# Editing a minibinder against the flagellar chaperone FliS

The target is FliS from Domibacillus, a flagellar export chaperone, and the binder is a helical miniprotein of 93 residues.

Target sequence: MNRKQAREMYVQNAIATASPVEMASLLLQESIKCMKKAKVSMEGSNRFEQNLHLKRAQQCIMEIVPFLNEKTKEGQSVSIVYRRINAMLVEANVKSDLVLIDEAERMVSSLYQAWQDSRKPQ

Starting binder: NSQLDEIKEKAQEILEELAEIKQDIKEGKDKADVLQNIADQFNKFQELDAEFQAIKEEKEKIGGLQDLVREVSFALNDVLLEVAILFMKALSQ

Folding the sequences together gives this model.
């Protein structure tokens, strides 16, 4: 097992055993990492790697949604944000639009910070 | 041209209302009213975007309008994000 495979297995295992808050934090971190790689790929005109990284980022974002309680207006409001981020990443990939990736990254970073803040004692 | 002017006017109206929603959230206005107004502006943005996309193929000189429509989109993102973060804090308590 090479280093890349070992890191991928570690992240997947951590997500599978995490609490919902820990899971969301890990998925958001992975999504941010993938968005940064996608920007590099896009700047280098590497469409294969661009698509790979953007699809992984989308996967991470959409894996959070099933754990939101969409039966409440609060859960629906949070879910809308993740779905909108996903739609922006789809459009960014189709149009090779760096501005949309930057906006998605900004939104994910804010959500990540909010999840981290929710873990702190009041 | 009246179509372009109408889209600009709608965009400015949505931007103004989104700014007001942000202030309402900070002032702690009623949650149900805030959410309803957000839903209203989201619907208005979807209509605006559809109108813009419909004329985009016909007009090559719409770059400034594209920037304005994107500004509305990103302002909507700000409001959606702010509300989501508030709900995440409430849920964690």
């Amino acid at each position: 097992m090479n280093r890349k495979q070992a890191r991928e297995m570690y992240v997947q295992n951590a997500i599978a055993t995490a609490s919902p808050v820990e899971m969301a934090s890990l998925l958001l971190q992975e999504s941010i990492k993938c968005m940064k790689k996608a920007k590099v790929s896009m700047e280098g005109s590497n469409r294969f790697e661009q698509n790979l990284h953007l699809k992984r980022a989308q996967q991470c974002i959409m894996e959070i949604v099933p754990f939101l309680n969409e039966k409440t207006k609060e859960g629906q409001s949070v879910s809308i944000v993740y779905r909108r981020i996903n739609a922006m990443l789809v459009e960014a990939n189709v149009k090779s639009d760096l501005v949309l990736i930057d906006e998605a990254e900004r939104m994910v970073s804010s959500l990540y910070q909010a999840w981290q803040d929710s873990r702190k004692p009041q | 041209n009246s179509q372009l002017d109408e889209i600009k006017e709608k965009a400015q109206e949505i931007l103004e209302e989104l700014a007001e929603i942000k202030q309402d959230i900070k002032e702690g206005k009623d949650k149900a009213d805030v959410l309803q107004n957000i839903a209203d502006q989201f619907n208005k943005f979807q209509e605006l975007d559809a109108e813009f996309q419909a004329i985009k193929e016909e007009k090559e000189k719409i770059g400034g309008l594209q920037d304005l429509v994107r500004e509305v989109s990103f302002a909507l993102n700000d409001v959606l994000l702010e509300v989501a973060i508030l709900f995440m804090k409430a849920l964690s308590q």

The site is a mostly helical face of FliS, where hydrophobic residues such as Ile80, Val81, Leu100 and Met107 lie among charged ones such as Lys73, Arg84 and Glu103. The binder meets it mainly with its third helix.

All structures and outcomes here are model predictions, so experiments could tell a different story. Every edit is to the binder, and each mutant is built from and compared with the reference, the best design so far.

## 1. Asn77→Phe

Q: Binder Asn77 hydrogen-bonds to target Arg84 and Glu103 and lies against Met107. How does Asn77→Phe affect binding?

A: It is predicted to underperform the reference by a wide margin, with no reliable bound structure. A large ring probably crowds this spot, and it cannot replace the amide's hydrogen bonds.

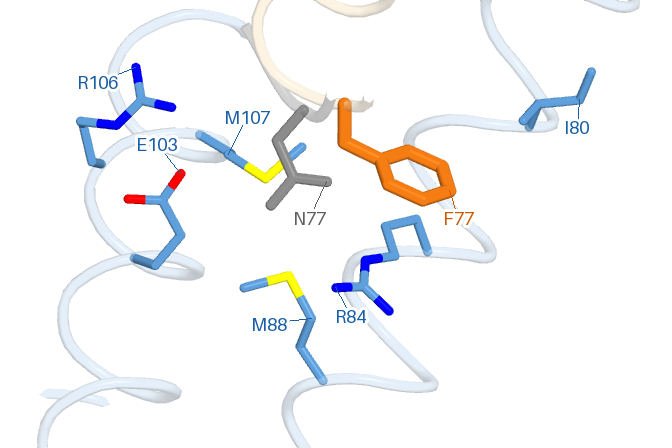
Asn77→Phe near target Arg84, Glu103 and Met107, with the old side chain gray, the new one orange and target residues blue. In every panel, a dashed line is a polar contact in that particular model; the discussion ignores those that don't recur across predictions.

## 2. Asn77→Gly

Q: Asn77→Gly removes that same hydrogen-bonding side chain altogether. Which binds more strongly, mutant or reference?

A: The reference is predicted to bind more strongly. Glycine only grazes target Arg84 and Met107, and the hydrogen bonds are gone. With both a larger and a smaller residue faring worse, asparagine's size and polarity seem well matched here.

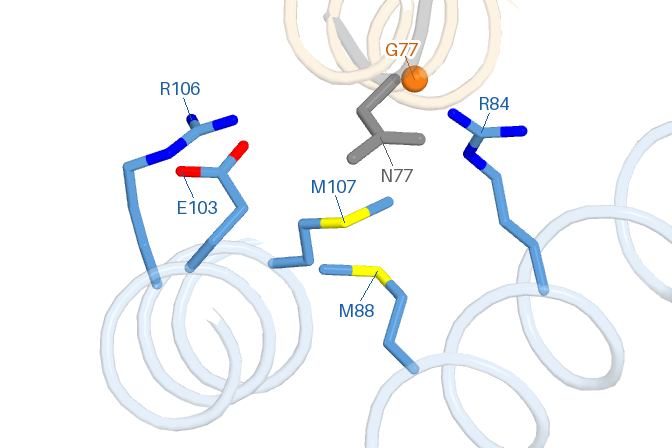
Asn77→Gly beside target Arg84, Glu103 and Met107.

## 3. Phe74→Leu/Ala84→Asp/Met88→Phe

Q: Binder Phe74 rests on target Val99, Leu100 and Glu103, Ala84 on target Val78 and Val81, and Met88 on target Ala114 and Trp115. Does Phe74→Leu/Ala84→Asp/Met88→Phe outperform the reference?

A: No, it is predicted to do far worse, and no dependable complex emerges. Pressing a charged aspartate against valines is a plausible cause, but the edits cannot be separated.

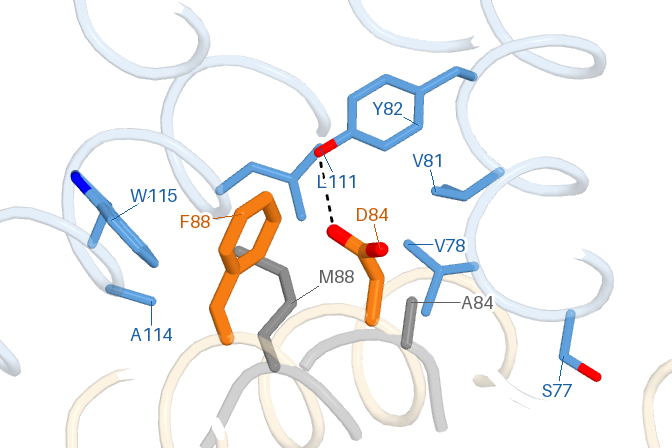
Met88→Phe and Ala84→Asp near target Val78, Val81, Ala114 and Trp115.

## 4. Lys31→Tyr/Asn77→Tyr/Asp78→Tyr

Q: Binder Lys31 and Asp78 form salt bridges with target Glu74 and Arg106, respectively, and Asn77 bonds to target Arg84 and Glu103. True or false: Lys31→Tyr/Asn77→Tyr/Asp78→Tyr boosts affinity.

A: False; predicted affinity falls sharply, and the binder's placement becomes uncertain. The ring at binder position 77 recalls the first mutant, though the lost charges could also matter.

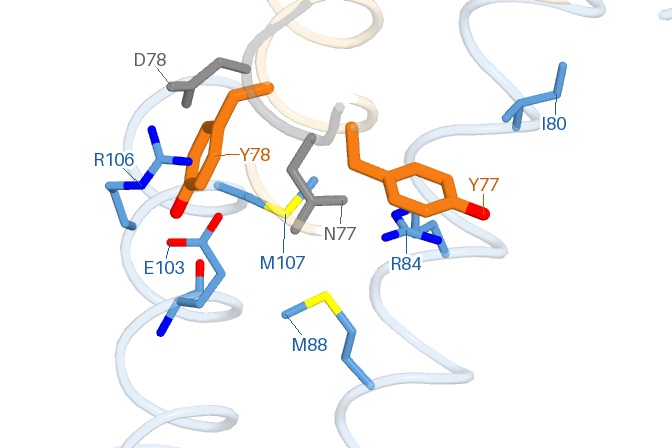
Asn77→Tyr and Asp78→Tyr, laid onto the reference's pose, near target Arg84, Glu103 and Arg106.

## 5. Ile85→Leu

Q: Binder Ile85 sits against target Ser110 and Ala114. Could Ile85→Leu cost the binder some grip?

A: No, the predicted grip stays about as before. Leucine keeps target Ser110 and trades Ala114 for Leu111, apparently an even exchange. Binder Lys31 also loses its salt bridge without evident cost.

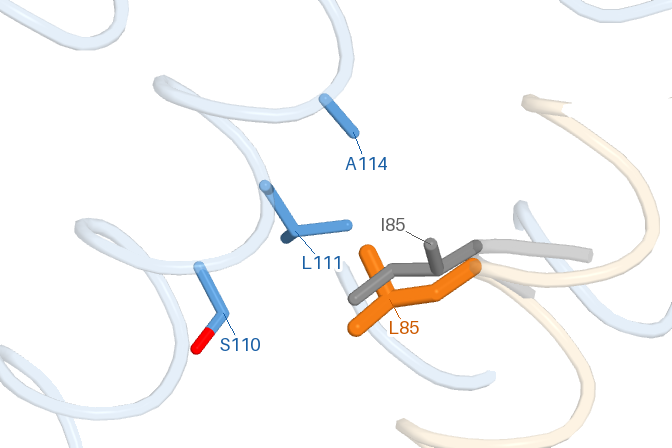
Ile85→Leu beside target Ser110, Leu111 and Ala114.

## 6. Phe87→Ile

Q: Binder Phe87 lies across target Glu74 and Ser77. What does Phe87→Ile do to binding?

A: It probably matches the reference. Isoleucine touches target Glu74 and Val78, while binder Leu80 gains packing and binder Lys31, Leu35 and Ser73 lose contacts. An aromatic ring seems optional here.

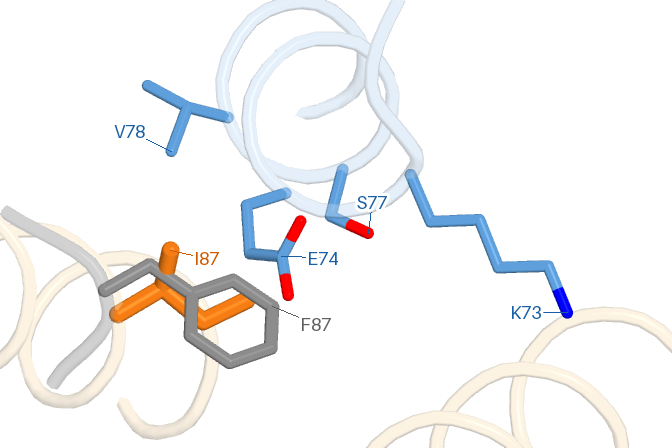
Phe87→Ile near target Glu74, Ser77 and Val78.

## 7. Phe87→His/Met88→Val/Ser92→His

Q: Binder Phe87 touches target Glu74 and Ser77, Met88 touches target Ala114 and Trp115, and Ser92 touches target Ser118. Which ranks higher, Phe87→His/Met88→Val/Ser92→His or the reference?

A: Neither; they look equivalent in the prediction. Binder His87 hydrogen-bonds to target Ser77, Val88 keeps methionine's partners, and His92 adds target Val21. This end of the helix appears tolerant, although gains and losses could be cancelling.

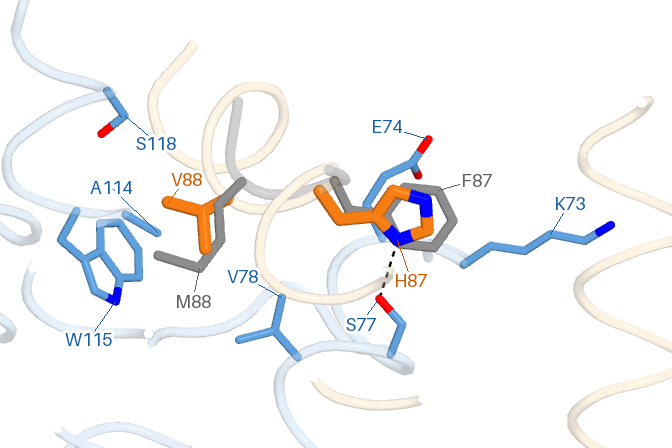
Met88→Val and Phe87→His near target Glu74, Ser77, Ala114 and Trp115.

## 8. Phe74→Tyr

Q: Binder Phe74 covers target Val99, Leu100 and Glu103. Does Phe74→Tyr, which adds a hydroxyl, outperform the reference?

A: No, it is predicted to underperform. Tyrosine keeps only target Glu103, and nearby binder Arg70, Ser73 and Asn77 lose contacts too. The hydroxyl probably suits the hydrophobic patch poorly.

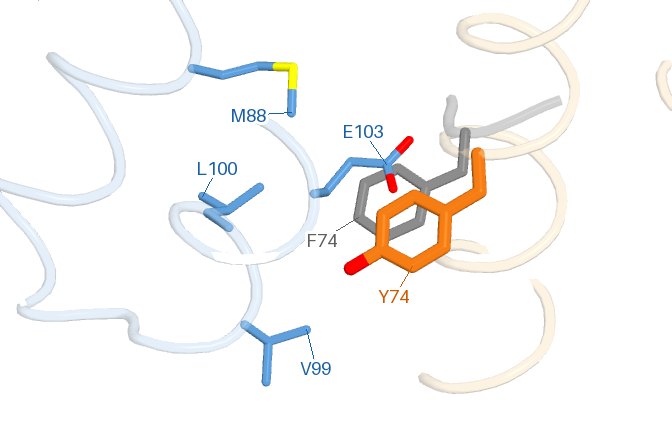
Phe74→Tyr near target Val99, Leu100 and Glu103.

## 9. Phe74→Ile

Q: Phe74→Ile offers that same target patch a smaller, branched hydrophobe. True or false: this raises affinity.

A: False; computed affinity goes down. Isoleucine just brushes target Glu103, and the same neighboring contacts disappear. Hydrophobicity alone seems insufficient, with phenylalanine's reach and flat shape likely mattering too.

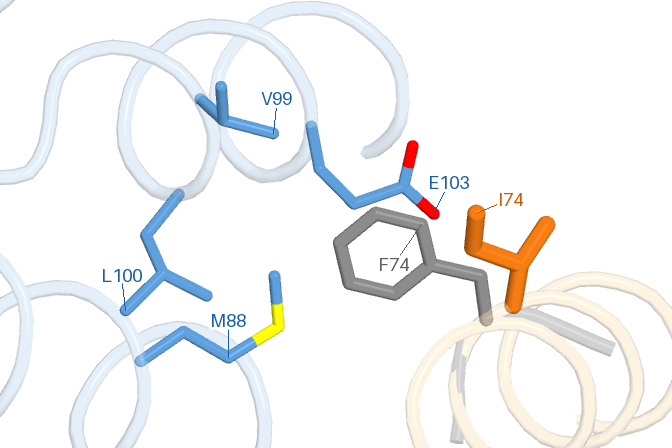
Phe74→Ile near target Val99, Leu100 and Glu103.

## 10. Ile85→Val

Q: Ile85→Val shortens the side chain resting on target Ser110 and Ala114. Could it loosen the grip?

A: No, the modelled grip is essentially unchanged. Valine keeps target Ala114 and gives up Ser110. Together with the leucine result, this suggests that several aliphatic shapes will serve.

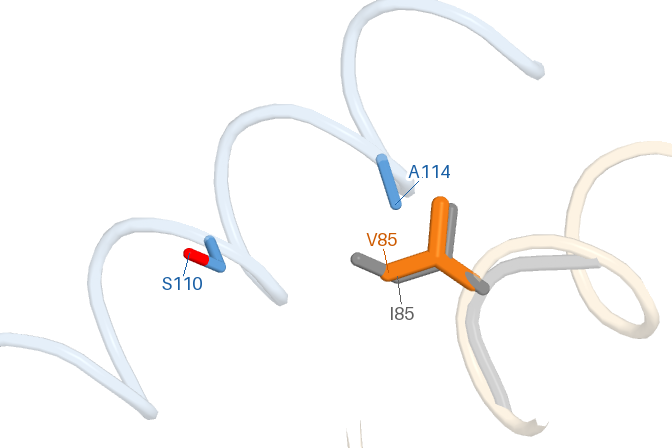
Ile85→Val beside target Ser110 and Ala114.

## 11. Leu81→Trp/Val83→Ala/Phe87→Leu

Q: Binder Leu81 nestles against target Met107, Ser110 and Leu111. Binder Val83 skims target Ser77, and Phe87 lies on target Glu74 and Ser77. How does Leu81→Trp/Val83→Ala/Phe87→Leu compare with the reference?

A: It is predicted to fall far short, without a trustworthy bound arrangement. Tryptophan overfilling leucine's space is a reasonable suspect, since binder position 87 has tolerated isoleucine, but that edit is not isolated.

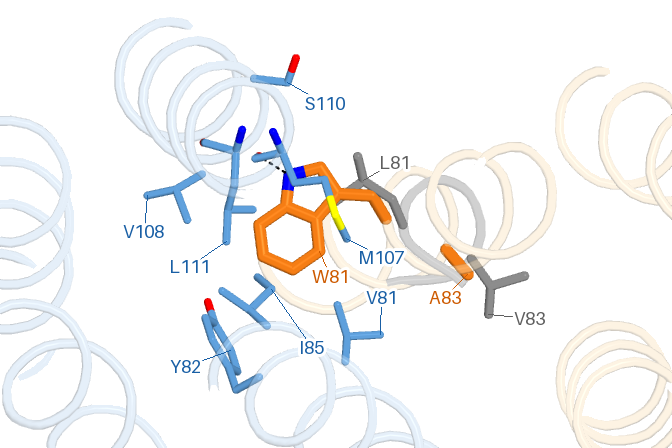
Leu81→Trp and Val83→Ala near target Val81, Met107, Ser110 and Leu111.

## 12. Leu80→Ala

Q: Binder Leu80 leans on target Ile80. Which binds more strongly, Leu80→Ala or the reference?

A: Neither; the predictions are about level. Alanine makes only glancing contact with target Ser77, Ile80 and Val81. Meanwhile the binder's second helix gains packing against target Lys73 and Ser77, which may compensate.

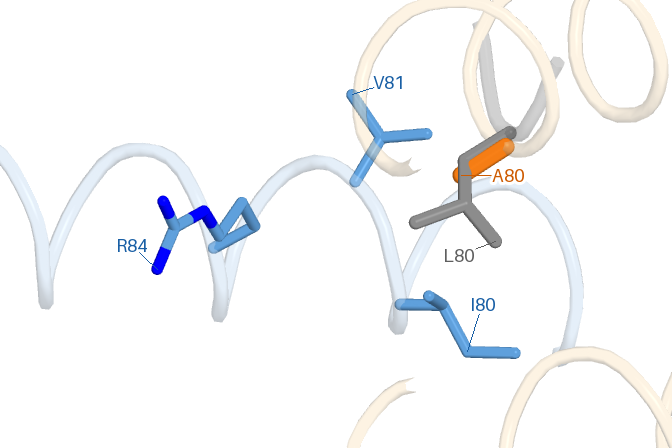
Leu80→Ala near target Ile80, Val81 and Arg84.

## 13. Leu80→Pro

Q: Leu80→Pro replaces the same mid-helix neighbor of target Ile80. Does it outperform the reference?

A: No, it underperforms in the model. Proline scarcely reaches target Val81, and binder Arg70 slips off target Leu100. Since alanine is tolerated, proline's tendency to disrupt helices is a likelier cause than lost bulk.

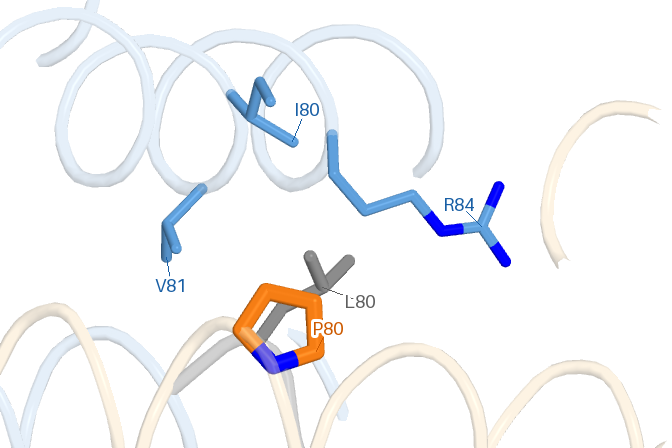
Leu80→Pro near target Ile80, Val81 and Arg84.

## 14. Leu76→Tyr

Q: Binder Leu76 makes only faint contact with target Arg84. True or false: Leu76→Tyr boosts affinity.

A: True, predicted affinity rises greatly, and this mutant becomes the reference. Tyrosine itself has no lasting contact with FliS. Instead, binder Phe42 in the second helix now packs against target Lys73, Ser77 and Ile80.

Binder Lys31 and Leu35 lose their contacts, and binder Lys56 no longer sits near the like-charged target Lys95. The effect looks indirect: tyrosine may change how the binder's helices sit, bringing Phe42 into play.

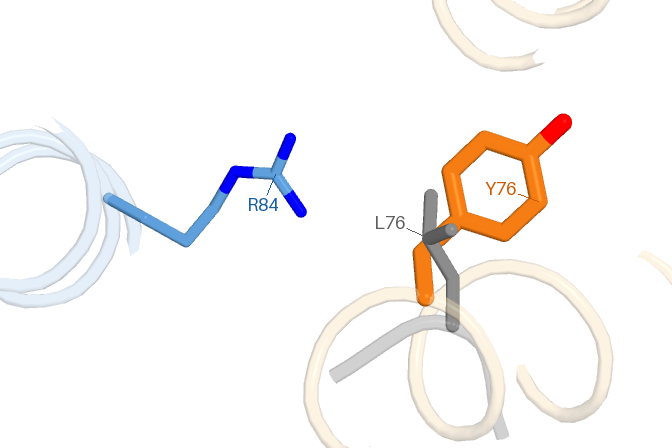
Leu76→Tyr near target Arg84.

## 15. Lys10→Glu/Asn43→Asp/Leu68→Phe

Q: In the new reference, binder Asn43 hydrogen-bonds to target Lys73, while binder Lys10 and Leu68 have no persistent target contact. Could Lys10→Glu/Asn43→Asp/Leu68→Phe cost some grip?

A: No, the predicted grip tightens, and all three edits carry forward into the reference. Binder Asp43 forms a salt bridge with target Lys73, while Glu10 and Phe68 stay off the interface. Binder Asn77 loses its hydrogen bond to target Arg84. The new charge pair is an appealing explanation, but the other edits may contribute.

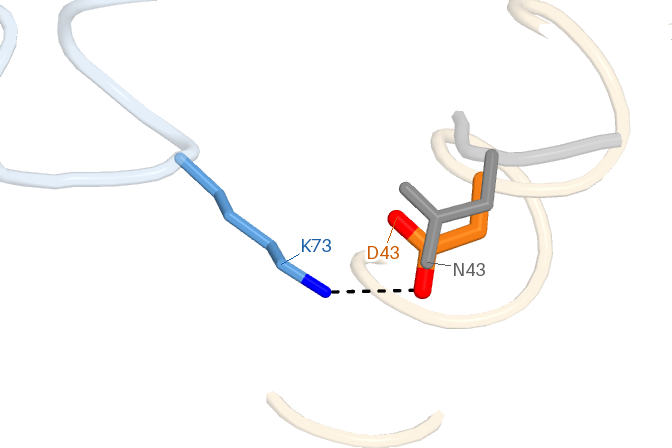
Asn43→Asp beside target Lys73.

## 16. Phe87→Trp

Q: Binder Phe87 now lies against target Lys73, Glu74 and Ser77. How does Phe87→Trp affect binding?

A: It probably underperforms the reference. Tryptophan keeps those partners and even hydrogen-bonds to target Ser77, so its own contacts do not explain the drop. Binder Arg70 and Leu80 lose packing on target Val99 and Val81, respectively, hinting that the larger ring shifts the helix.

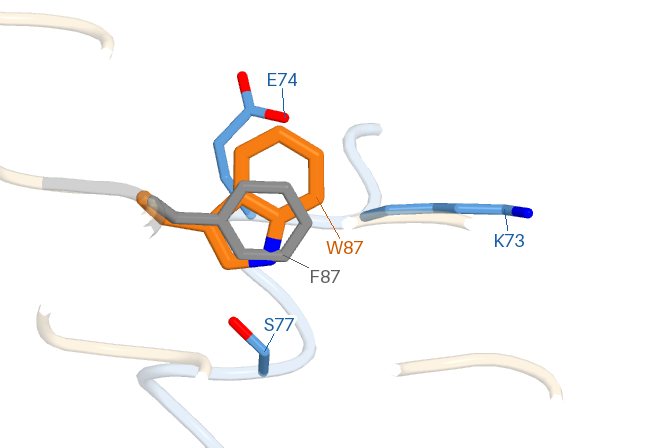
Phe87→Trp beside target Lys73, Glu74 and Ser77.

## 17. Ala39→Lys/Phe74→Leu/Ile85→Asn

Q: Binder Ala39 grazes target Lys73, Phe74 covers target Val99, Leu100 and Glu103, and Ile85 meets target Ser110 and Ala114. Which binds more strongly, Ala39→Lys/Phe74→Leu/Ile85→Asn or the reference?

A: The reference is predicted to be stronger. Binder Lys39 lies against the like-charged target Lys73, Leu74 retains only target Glu103, and Asn85 hydrogen-bonds to target Ser110. Binder Asp49 also loses a salt bridge with target Arg84. Leaving the hydrophobic patch fits the earlier Phe74 results, but no single edit can be blamed.

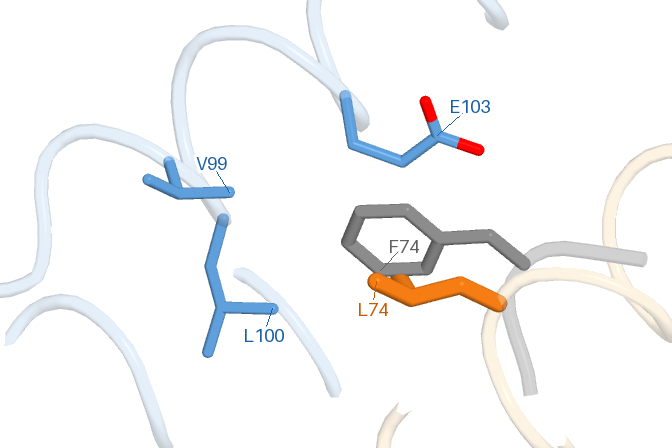
Phe74→Leu near target Val99, Leu100 and Glu103.

## What FliS wants from a binder

The best design is mutant 15, carrying Lys10→Glu/Asn43→Asp/Leu68→Phe/Leu76→Tyr. It is predicted to bind far better than the start, with a confidently modelled interface.

Final binder: NSQLDEIKEEAQEILEELAEIKQDIKEGKDKADVLQNIADQFDKFQELDAEFQAIKEEKEKIGGLQDFVREVSFAYNDVLLEVAILFMKALSQ

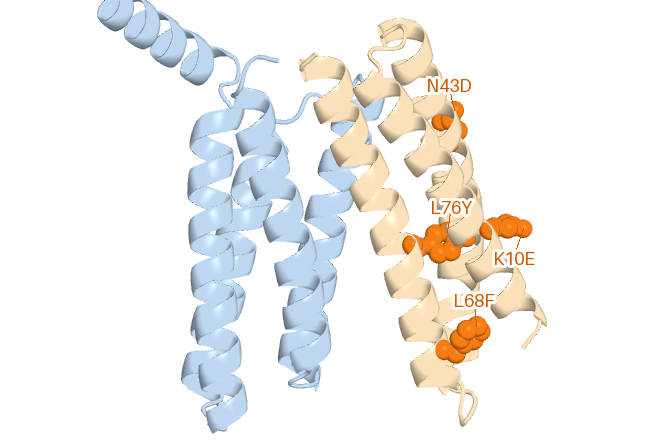
The final complex, with the target pale blue, the binder pale orange and side chains that differ from the start as orange spheres.

The predictions favor a third helix anchored by binder Phe74 on target Val99 and Leu100, and by the small, polar binder Asn77 bonded to target Glu103. Binder Leu81, Ala84 and Met88 continue the hydrophobic strip, although these were changed only in combinations. Binder position 85 accepts isoleucine, leucine or valine, position 80 accepts alanine, and position 87 accepts isoleucine, at least in the starting design.

They also favor engaging the second helix, with binder Tyr76 apparently helping Phe42 reach target Ser77 and Ile80. In the best design, charges pair up around this core: binder Asp43, Asp49, Arg70 and Asp78 meet target Lys73, Arg84, Asp97 and Arg106, respectively.

On the binder, the predictions argue against rings or glycine at position 77, replacing Phe74, proline at 80 and tryptophan at 87. Aspartate at 84 and tryptophan at 81 are also suspect, on less direct evidence.